# A nanobody against a bacterial virulence factor domain

The starting design was a nanobody that laid CDR3 across the target's strands, with CDR1 and CDR2 against the helices. Its target was a bacterial virulence factor domain-containing protein, possibly a single domain of it.

Target sequence: MKLTVIKWRDIPTQVMIKKSRREVEKLQLDNRFMEAVDSAATLGDSTDADAYLTDWHNEVTEIADGDLKEPVETKAAELEAAFTDEVLLSYVNNAGYKP

Starting nanobody: QVQLQESGGGLVQAGGSLRLSCTTSGRTYSISVLSWFRQAPGEEREFVGAIYSLDGSTYYADSVKGRFTISRDNAKNTFYLQMNSLKTEDTAVYYCAARLTDEYDDEAYYQYWGQGTQVTVSS

The two are predicted to dock like this:
Amino acid sequence: MKLTVIKWRDIPTQVMIKKSRREVEKLQLDNRFMEAVDSAATLGDSTDADAYLTDWHNEVTEIADGDLKEPVETKAAELEAAFTDEVLLSYVNNAGYKP
Amino acid sequence: QVQLQESGGGLVQAGGSLRLSCTTSGRTYSISVLSWFRQAPGEEREFVGAIYSLDGSTYYADSVKGRFTISRDNAKNTFYLQMNSLKTEDTAVYYCAARLTDEYDDEAYYQYWGQGTQVTVSS
């Protein structure tokens, strides 16, 4: 089954696991991640709105088949823990890229 | 984040026309694709059509090609589904939806959805 992290540049925003068309579990990360995207886009300023849109992407990895809810919650918790407010600010100050 | 609200649904006679609206608010600049889906009673939700933010290109399901047109008014943060030559099989709840990426056009990748608006086509 596929694990997807929806990102703007290197900032994650949502986690999803898809096993089949009807077997999908999604989890939005805390709003501070979307706020960081907004800040990074503003501070790093692309003068081109098209550049902003093209930097949204899906990071997809294949994982072993199983339950959906526990792995999606585990991945979201890992990201929430790894991206402390200080870490997230460092991404913001690097135009949304990992410093 | 992004909020979507449909309007313009109602009862229309077969062969008639109806225009649906989807008003977007919030982080509307982050939307890569806006789409219409529909769901008839007892059926799966199906794709109707999409408009892409980057180039304004549109795509339609085969069942509606030539009859339905999607357009966008950026000044009003609204996009439309113009439905012409309506058939009884077009009866459904119509949803607008948005996704942040233009990769993978699977329904699962749409993060934001409206509540739906009923369209009923009578014979």
């Amino acid at each position: 089954m596929k694990l997807t992290v929806i990102k703007w540049r290197d900032i994650p925003t949502q986690v999803m696991i898809k096993k089949s068309r009807r077997e999908v579990e999604k989890l939005q990360l805390d709003n501070r991640f979307m706020e960081a995207v907004d800040s990074a886009a503003t501070l790093g300023d692309s003068t081109d709105a098209d550049a902003y849109l093209t930097d949204w992407h899906n990071e997809v990895t294949e994982i072993a088949d199983g339950d959906l809810k526990e792995p999606v919650e585990t991945k979201a918790a890992e990201l929430e823990a790894a991206f402390t407010d200080e870490v997230l600010l460092s991404y913001v100050n690097n135009a949304g890229y990992k410093p | 984040q992004v909020q979507l609200q449909e309007s313009g649904g109602g009862l229309v006679q077969a062969g008639g026309s109806l225009r649906l609206s989807c008003t977007t608010s919030g982080r509307t600049y982050s939307i890569s694709v806006l789409s219409w889906f529909r769901q008839a009673p007892g059926e799966e939700r199906e794709f109707v059509g999409a408009i892409y933010s980057l180039d304004g290109s549109t795509y339609y399901a085969d069942s509606v090609k030539g009859r339905f047109t999607i357009s966008r008014d950026n000044a009003k943060n609204t996009f439309y589904l113009q439905m012409n030559s309506l058939k009884t099989e077009d009866t459904a709840v119509y949803y607008c939806a948005a996704r942040l990426t233009d990769e993978y056009d699977d329904e699962a990748y749409y993060q934001y959805w409206g509540q739906g608006t009923q369209v009923t086509v009578s014979s």

All structures were modelled and all effects on binding were predicted by scoring those models, with nothing measured. Numbering is sequential along each chain and follows no antibody scheme.

On the helical side, binder Arg27 and Tyr29 bonded to target Asp38, while binder Tyr29 and Ser30 lay against target Tyr52. In CDR3, Leu100 and Thr101 rested on target Trp56, and Ala108 and Tyr110 made backbone hydrogen bonds to target Lys26. Binder Asp106 and Glu44 paired with a basic patch formed by target Lys18, Arg21 and Arg22.

## CDR1, CDR2 and the helices

The first mutant, binder Ser30 to Asp, ranked far worse than the starting baseline. The serine had nestled against target Tyr52 and Trp56, and with aspartate the complex could not be modelled confidently. A carboxylate is costly to strip of water, which may make it a poor neighbor for these rings.

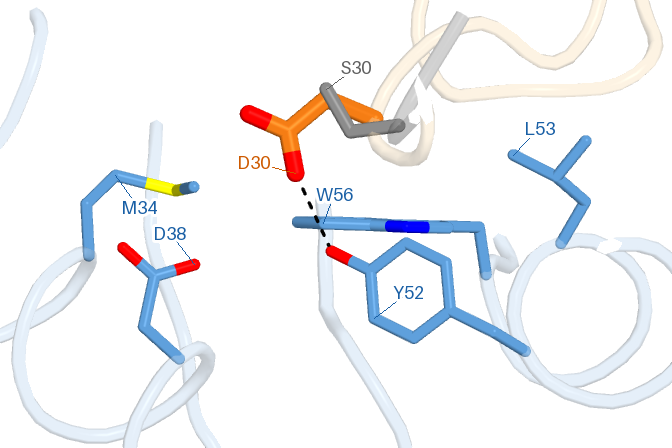
Binder Ser30 to Asp near target Tyr52 and Trp56, with the old side chain gray, the new one orange and target residues blue. The close-ups each come from a single predicted structure, whose polar contacts are dashed; the text follows the consensus of the predictions, so the two can differ.

Binder Leu54 to Tyr, in CDR2, was computed to be strongly unfavorable. Leucine had leaned on target Asp50 and Thr54, whereas the mutant had no reliable placement. The larger, rigid ring may not have fitted against this helix.

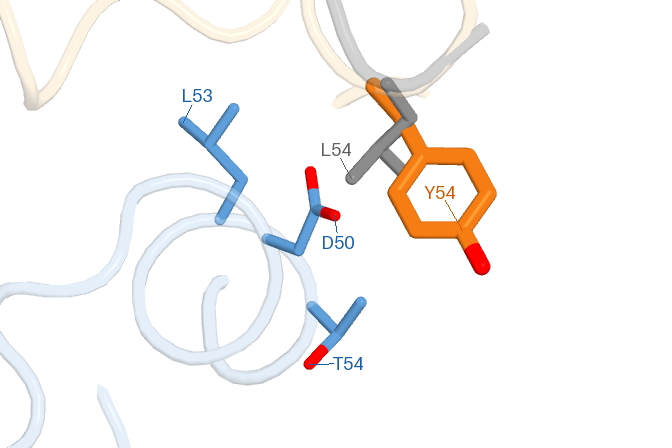
Binder Leu54 to Tyr beside target Asp50, Leu53 and Thr54.

Binder Leu54 to Asn was far inferior by the score, and its docking was also uncertain. Asparagine resembles leucine in shape but is polar, so the two mutants together suggested a preference for a medium aliphatic side chain.

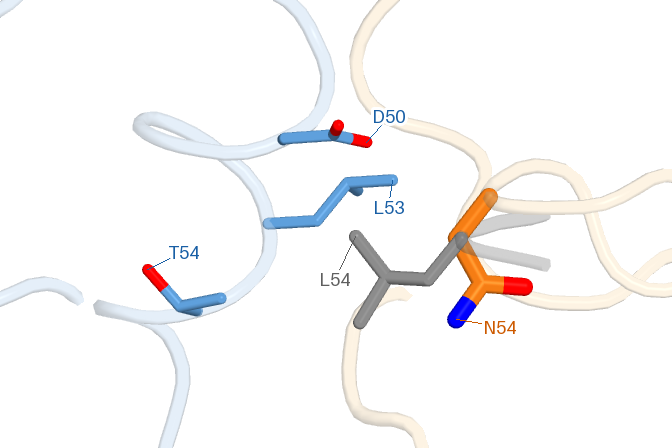
Binder Leu54 to Asn beside target Asp50, Leu53 and Thr54.

Binder Tyr29 to Phe with Tyr109 to Asn ranked far worse and gave no dependable complex. The first mutation removed a hydroxyl, the likely hydrogen bond donor to target Asp38. The second removed a CDR3 ring that had covered target Thr4, Met16 and Asn58. Either loss could have been responsible, and the starting design remained the baseline.

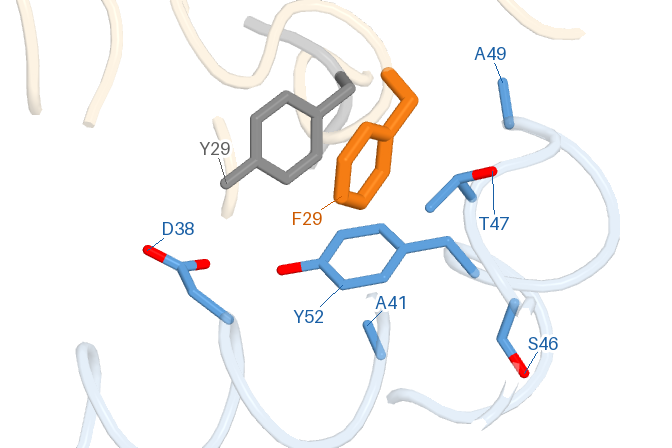
Binder Tyr29 to Phe near target Asp38, Ala49 and Tyr52.

## CDR3, the strands and the basic patch

Binder Asp102 to Arg with Ala108 to Asp ranked better, and both mutations entered the baseline. Arg102 grazed target Thr54, where the aspartate had lacked a consistent partner. Asp108 kept alanine's contact with target Val24 and its backbone bond to Lys26, gave up Met16, and added a salt bridge to Lys18 and a hydrogen bond to the Arg22 backbone.

Binder Arg45 and Glu107 also engaged target Arg22, while binder Thr101 lost its hydrogen bond to target Asn58. An acid plausibly suited this basic patch, but the gain could not be assigned to either mutation alone.

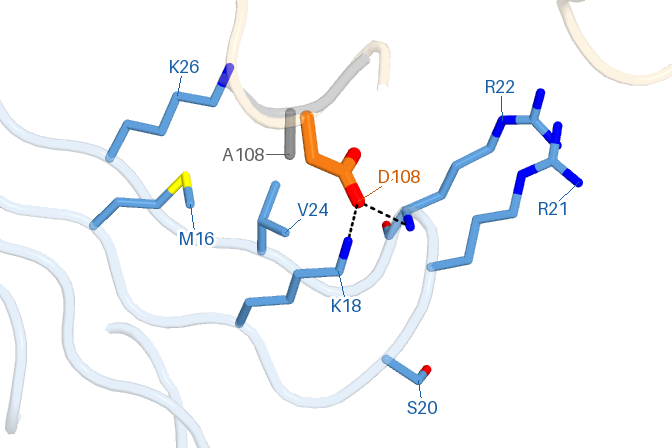
Binder Ala108 to Asp among target Lys18, Arg22, Val24 and Lys26.

Binder Thr101 to Met was expected to reduce affinity sharply. Threonine had fitted against target Trp56, His57 and Asn58, and no convincing pose emerged with methionine. The loop probably ran too close to this strand to accept a long side chain.

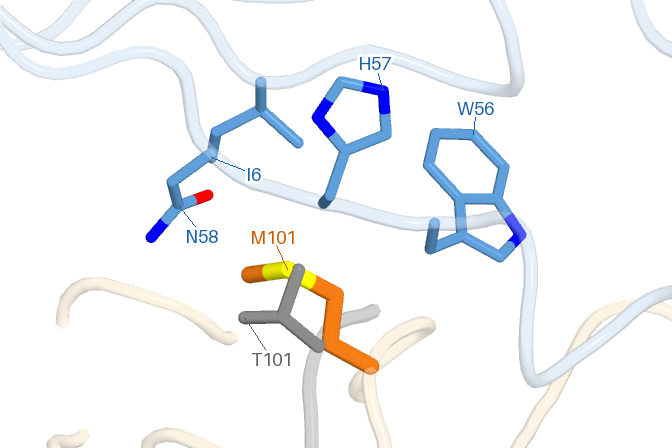
Binder Thr101 to Met against target Trp56, His57 and Asn58.

Binder Arg102 to Leu ranked about level with the baseline and was not kept. The faint contact with target Thr54 disappeared, while CDR1 gained some contacts elsewhere. The positive charge therefore seemed dispensable.

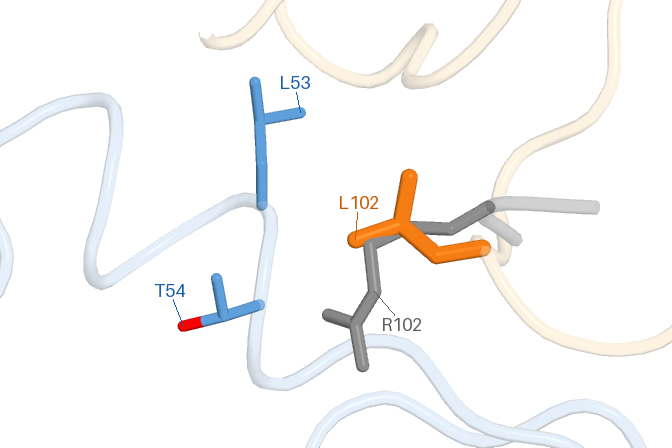
Binder Arg102 to Leu near target Leu53 and Thr54.

Binder Gln111 to Tyr was computed to be roughly neutral. The ring kept glutamine's contact with target Ile6, reached Gln14 and Lys26, and the residue formed a hydrogen bond to the Val15 backbone. This wider footprint brought no predicted advantage, so glutamine stayed.

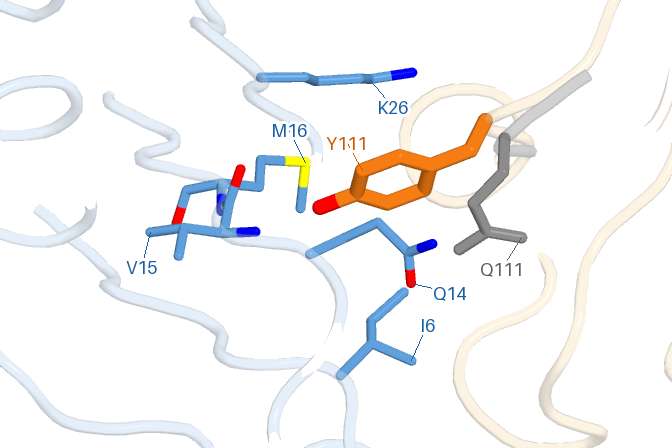
Binder Gln111 to Tyr among target Ile6, Gln14, Val15 and Lys26.

Binder Asp108 to Gln was far inferior by the score. Aspartate had linked target Lys18, Arg22, Val24 and Lys26, and the mutant could not be placed with confidence. Lost charge was unlikely to be the whole reason, since alanine had sat here in the starting complex. Glutamine may simply have been too long.

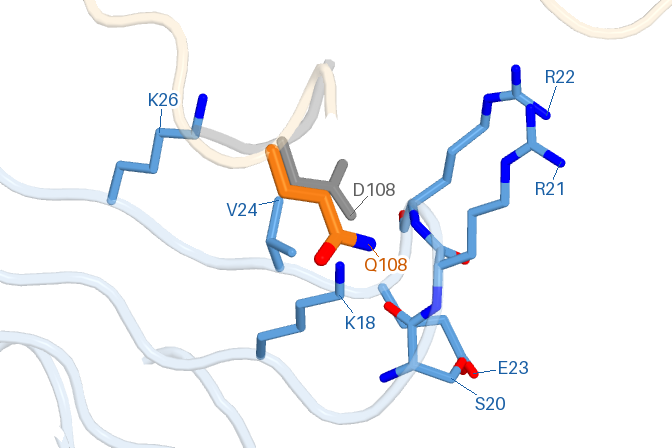
Binder Asp108 to Gln, overlaid on the baseline pose, near target Lys18, Arg22 and Val24.

Binder Arg102 to Ser ranked far worse, leaving the binding mode unresolved. Arginine had only brushed target Thr54, and leucine had replaced it without penalty, so the contacts did not explain this result.

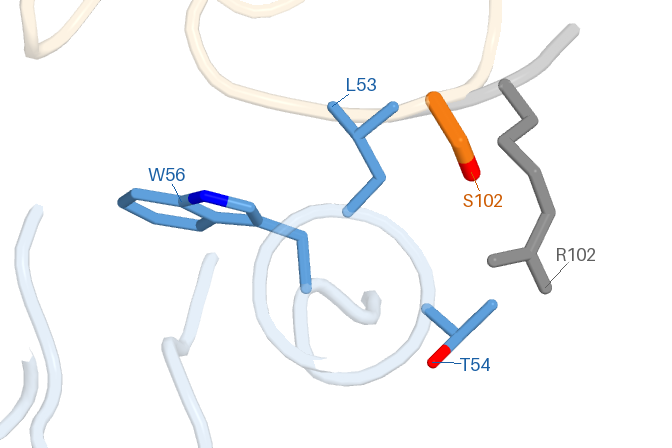
Binder Arg102 to Ser near target Leu53, Thr54 and Trp56.

## Around target Leu53 and Asn58

In CDR1, binder Ile31 to Leu was expected to leave affinity about the same and was not adopted. Both isomers only skimmed target Leu53, so the exact branching seemed unimportant.

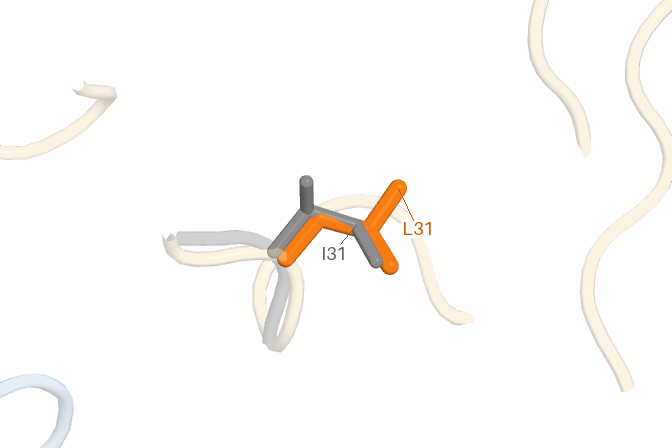
Binder Ile31 to Leu, with no target residue close enough to draw.

Binder Ile31 to Asp was computed to be highly unfavorable, with no trustworthy docking. Isoleucine's marginal contact with target Leu53 hardly accounted for that. A charge here may instead have disturbed the shape of CDR1.

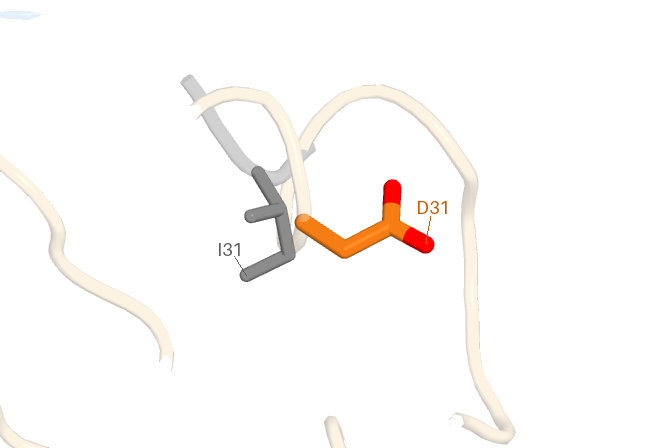
Binder Ile31 to Asp, overlaid on the baseline pose, with no target residue within drawing range.

Binder Ser32 to Phe ranked far worse. Serine had been just within reach of target Leu53, and the mutant found no well-defined position. The available space was probably too small for a phenyl ring.

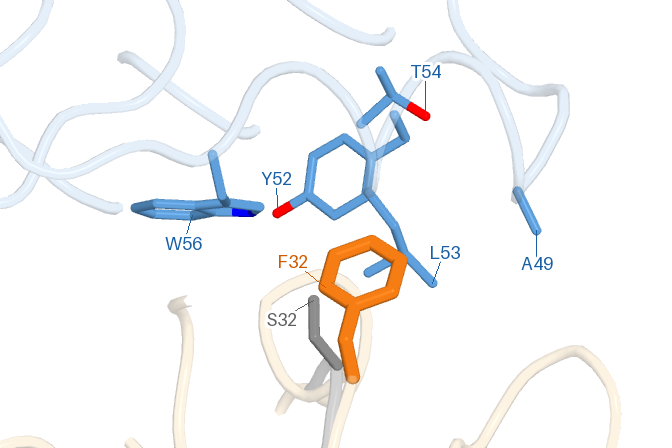
Binder Ser32 to Phe, overlaid on the baseline pose, near target Tyr52, Leu53 and Trp56.

In CDR3, binder Tyr104 to Gly was superior by the score and was carried forward. The tyrosine had touched target Asn58 and Val60 at the start but had no stable partner in this baseline, and glycine itself scarcely reached Asn58. Its neighbors gained more: binder Thr101 recovered its hydrogen bond to target Asn58, and binder Glu103 met target His57 and bonded to the Asn58 backbone. Less bulk or a freer backbone may have let the loop settle against the strand.

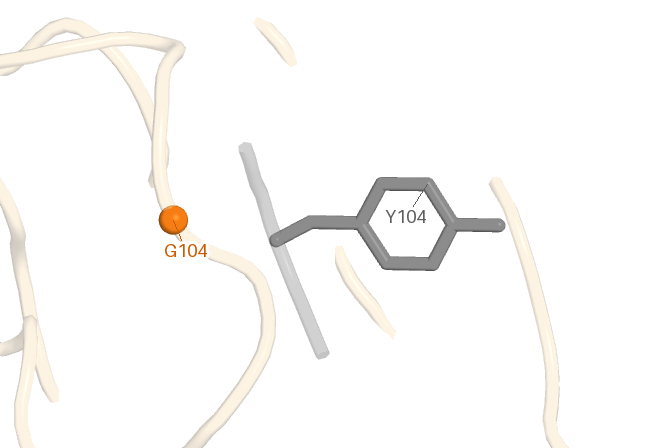
Binder Tyr104 to Gly, with the old binder overlaid on the new pose and no target residue close enough to draw.

Binder Thr101 to Trp was expected to reduce affinity greatly. The indole touched target Ile6 and Trp56 but gave up threonine's contacts with His57 and Asn58, including the hydrogen bond. Binder Glu103 also left target His57. As with methionine, added bulk seemed to pry the loop off the strand.

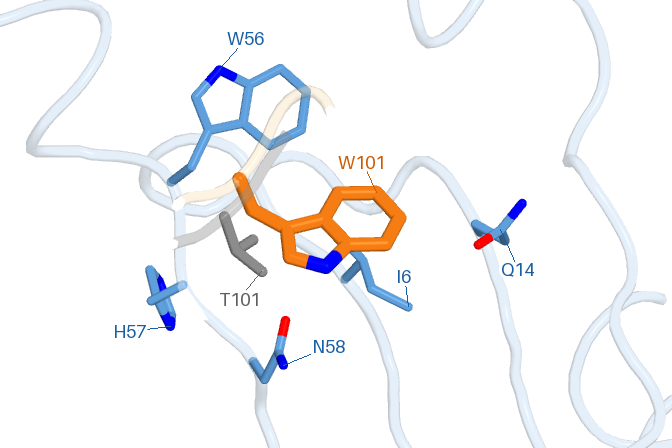
Binder Thr101 to Trp among target Ile6, Trp56, His57 and Asn58.

Binder Ser32 to Asn was computed to be favorable and joined the baseline. Where serine had hardly reached target Leu53, asparagine lay against it and hydrogen bonded to its backbone. A small amide apparently spanned the gap without the crowding suspected for phenylalanine.

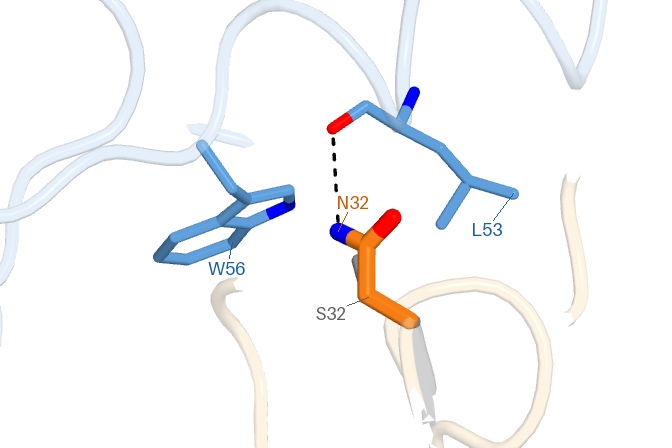
Binder Ser32 to Asn beside target Leu53 and Trp56.

## Across the helices and strands

Binder Arg27 to Val with Tyr109 to Val ranked far worse than this baseline. Val27 still touched target Met34 but could not replace the salt bridge to Asp38. Val109 made no lasting contact, whereas tyrosine had covered target Met16 and Lys18. The hydrogen bond from binder Thr101 to target Asn58 also went. Both valines seemed to lack the necessary reach, though their effects could not be separated.

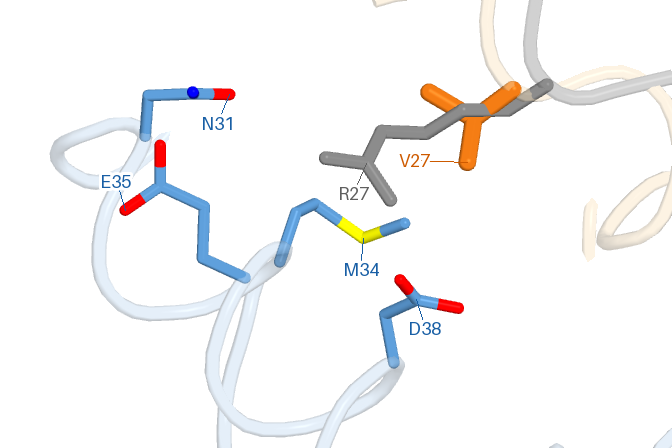
Binder Arg27 to Val beside target Asn31, Met34, Glu35 and Asp38.

Binder Leu100 to Asp with Thr101 to Ile was far inferior by the score and yielded no credible pose. Aspartate put a charge where leucine had lain on hydrophobic target Ile6 and Trp56. Isoleucine enlarged the residue bonded to target Asn58 and removed its hydroxyl. Either change might have sufficed.

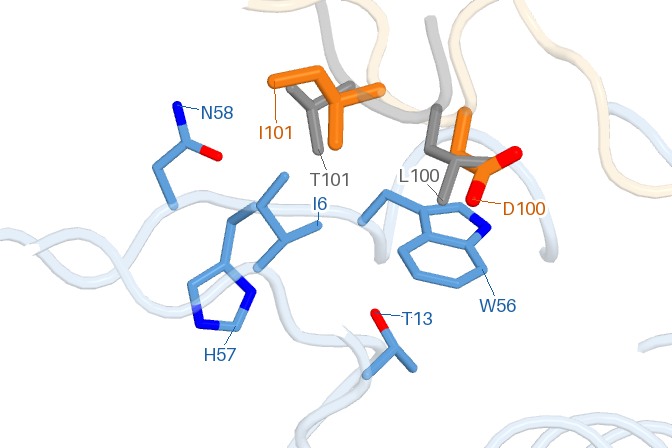
Binder Leu100 to Asp and Thr101 to Ile near target Ile6, Trp56 and Asn58.

Binder Ile31 to Thr with Asp108 to Ala ranked about the same, and the baseline stood. Threonine skimmed target Leu53 as isoleucine had. Alanine lost the bonds to target Lys18 and Arg22 but preserved the Val24 contact and the backbone bond to Lys26. Elsewhere, binder Gln111 gained a hydrogen bond to target Gln14, and binder Tyr29 lost one to target Asp38. The salt bridge thus seemed optional, unless the accompanying changes compensated for it.

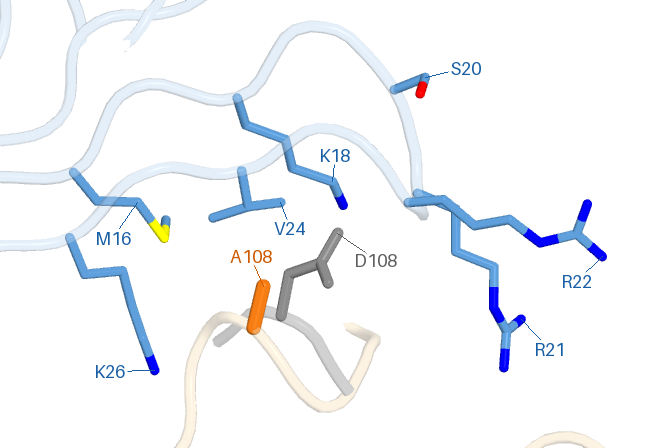
Binder Asp108 to Ala among target Lys18, Arg22, Val24 and Lys26.

## The whole interface

The best design carried Ser32 to Asn, Asp102 to Arg, Tyr104 to Gly and Ala108 to Asp. It ranked far better than the start, and its interface was predicted with confidence.

Final nanobody: QVQLQESGGGLVQAGGSLRLSCTTSGRTYSINVLSWFRQAPGEEREFVGAIYSLDGSTYYADSVKGRFTISRDNAKNTFYLQMNSLKTEDTAVYYCAARLTREGDDEDYYQYWGQGTQVTVSS

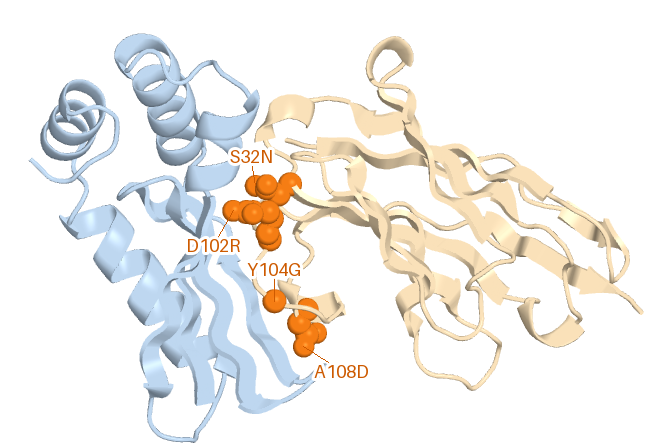
The final complex, with the target pale blue, the binder pale orange and side chains that differ from the start as orange spheres.

Along the strands, the predictions favored a close-fitting CDR3: hydrophobic Leu100 on target Ile6 and Trp56, small polar Thr101 beside target Asn58, and glycine at 104. Binder position 108 suited a short side chain, aspartate or alanine, with its backbone bonded to target Lys26. Binder Tyr109 covered target Met16, and binder Glu44, Asp106 and Glu107 faced the basic patch.

Along the helices, the predictions favored binder Asn32 bonded to the backbone of target Leu53, a small uncharged residue at binder position 30, aliphatic Leu54 in CDR2, and binder Arg27 and Tyr29 on target Asp38. Support for binder positions 27, 29, 100 and 109 came from contacts and double mutants, so their individual importance remained uncertain.

The changes the predictions advised against in the binder were extra bulk at 101, an aromatic ring at 32, tyrosine or asparagine at 54, glutamine at 108, serine at 102, and aspartate at 30 or 31. Overall, they favored compact side chains where the loops ran close to the target's backbone.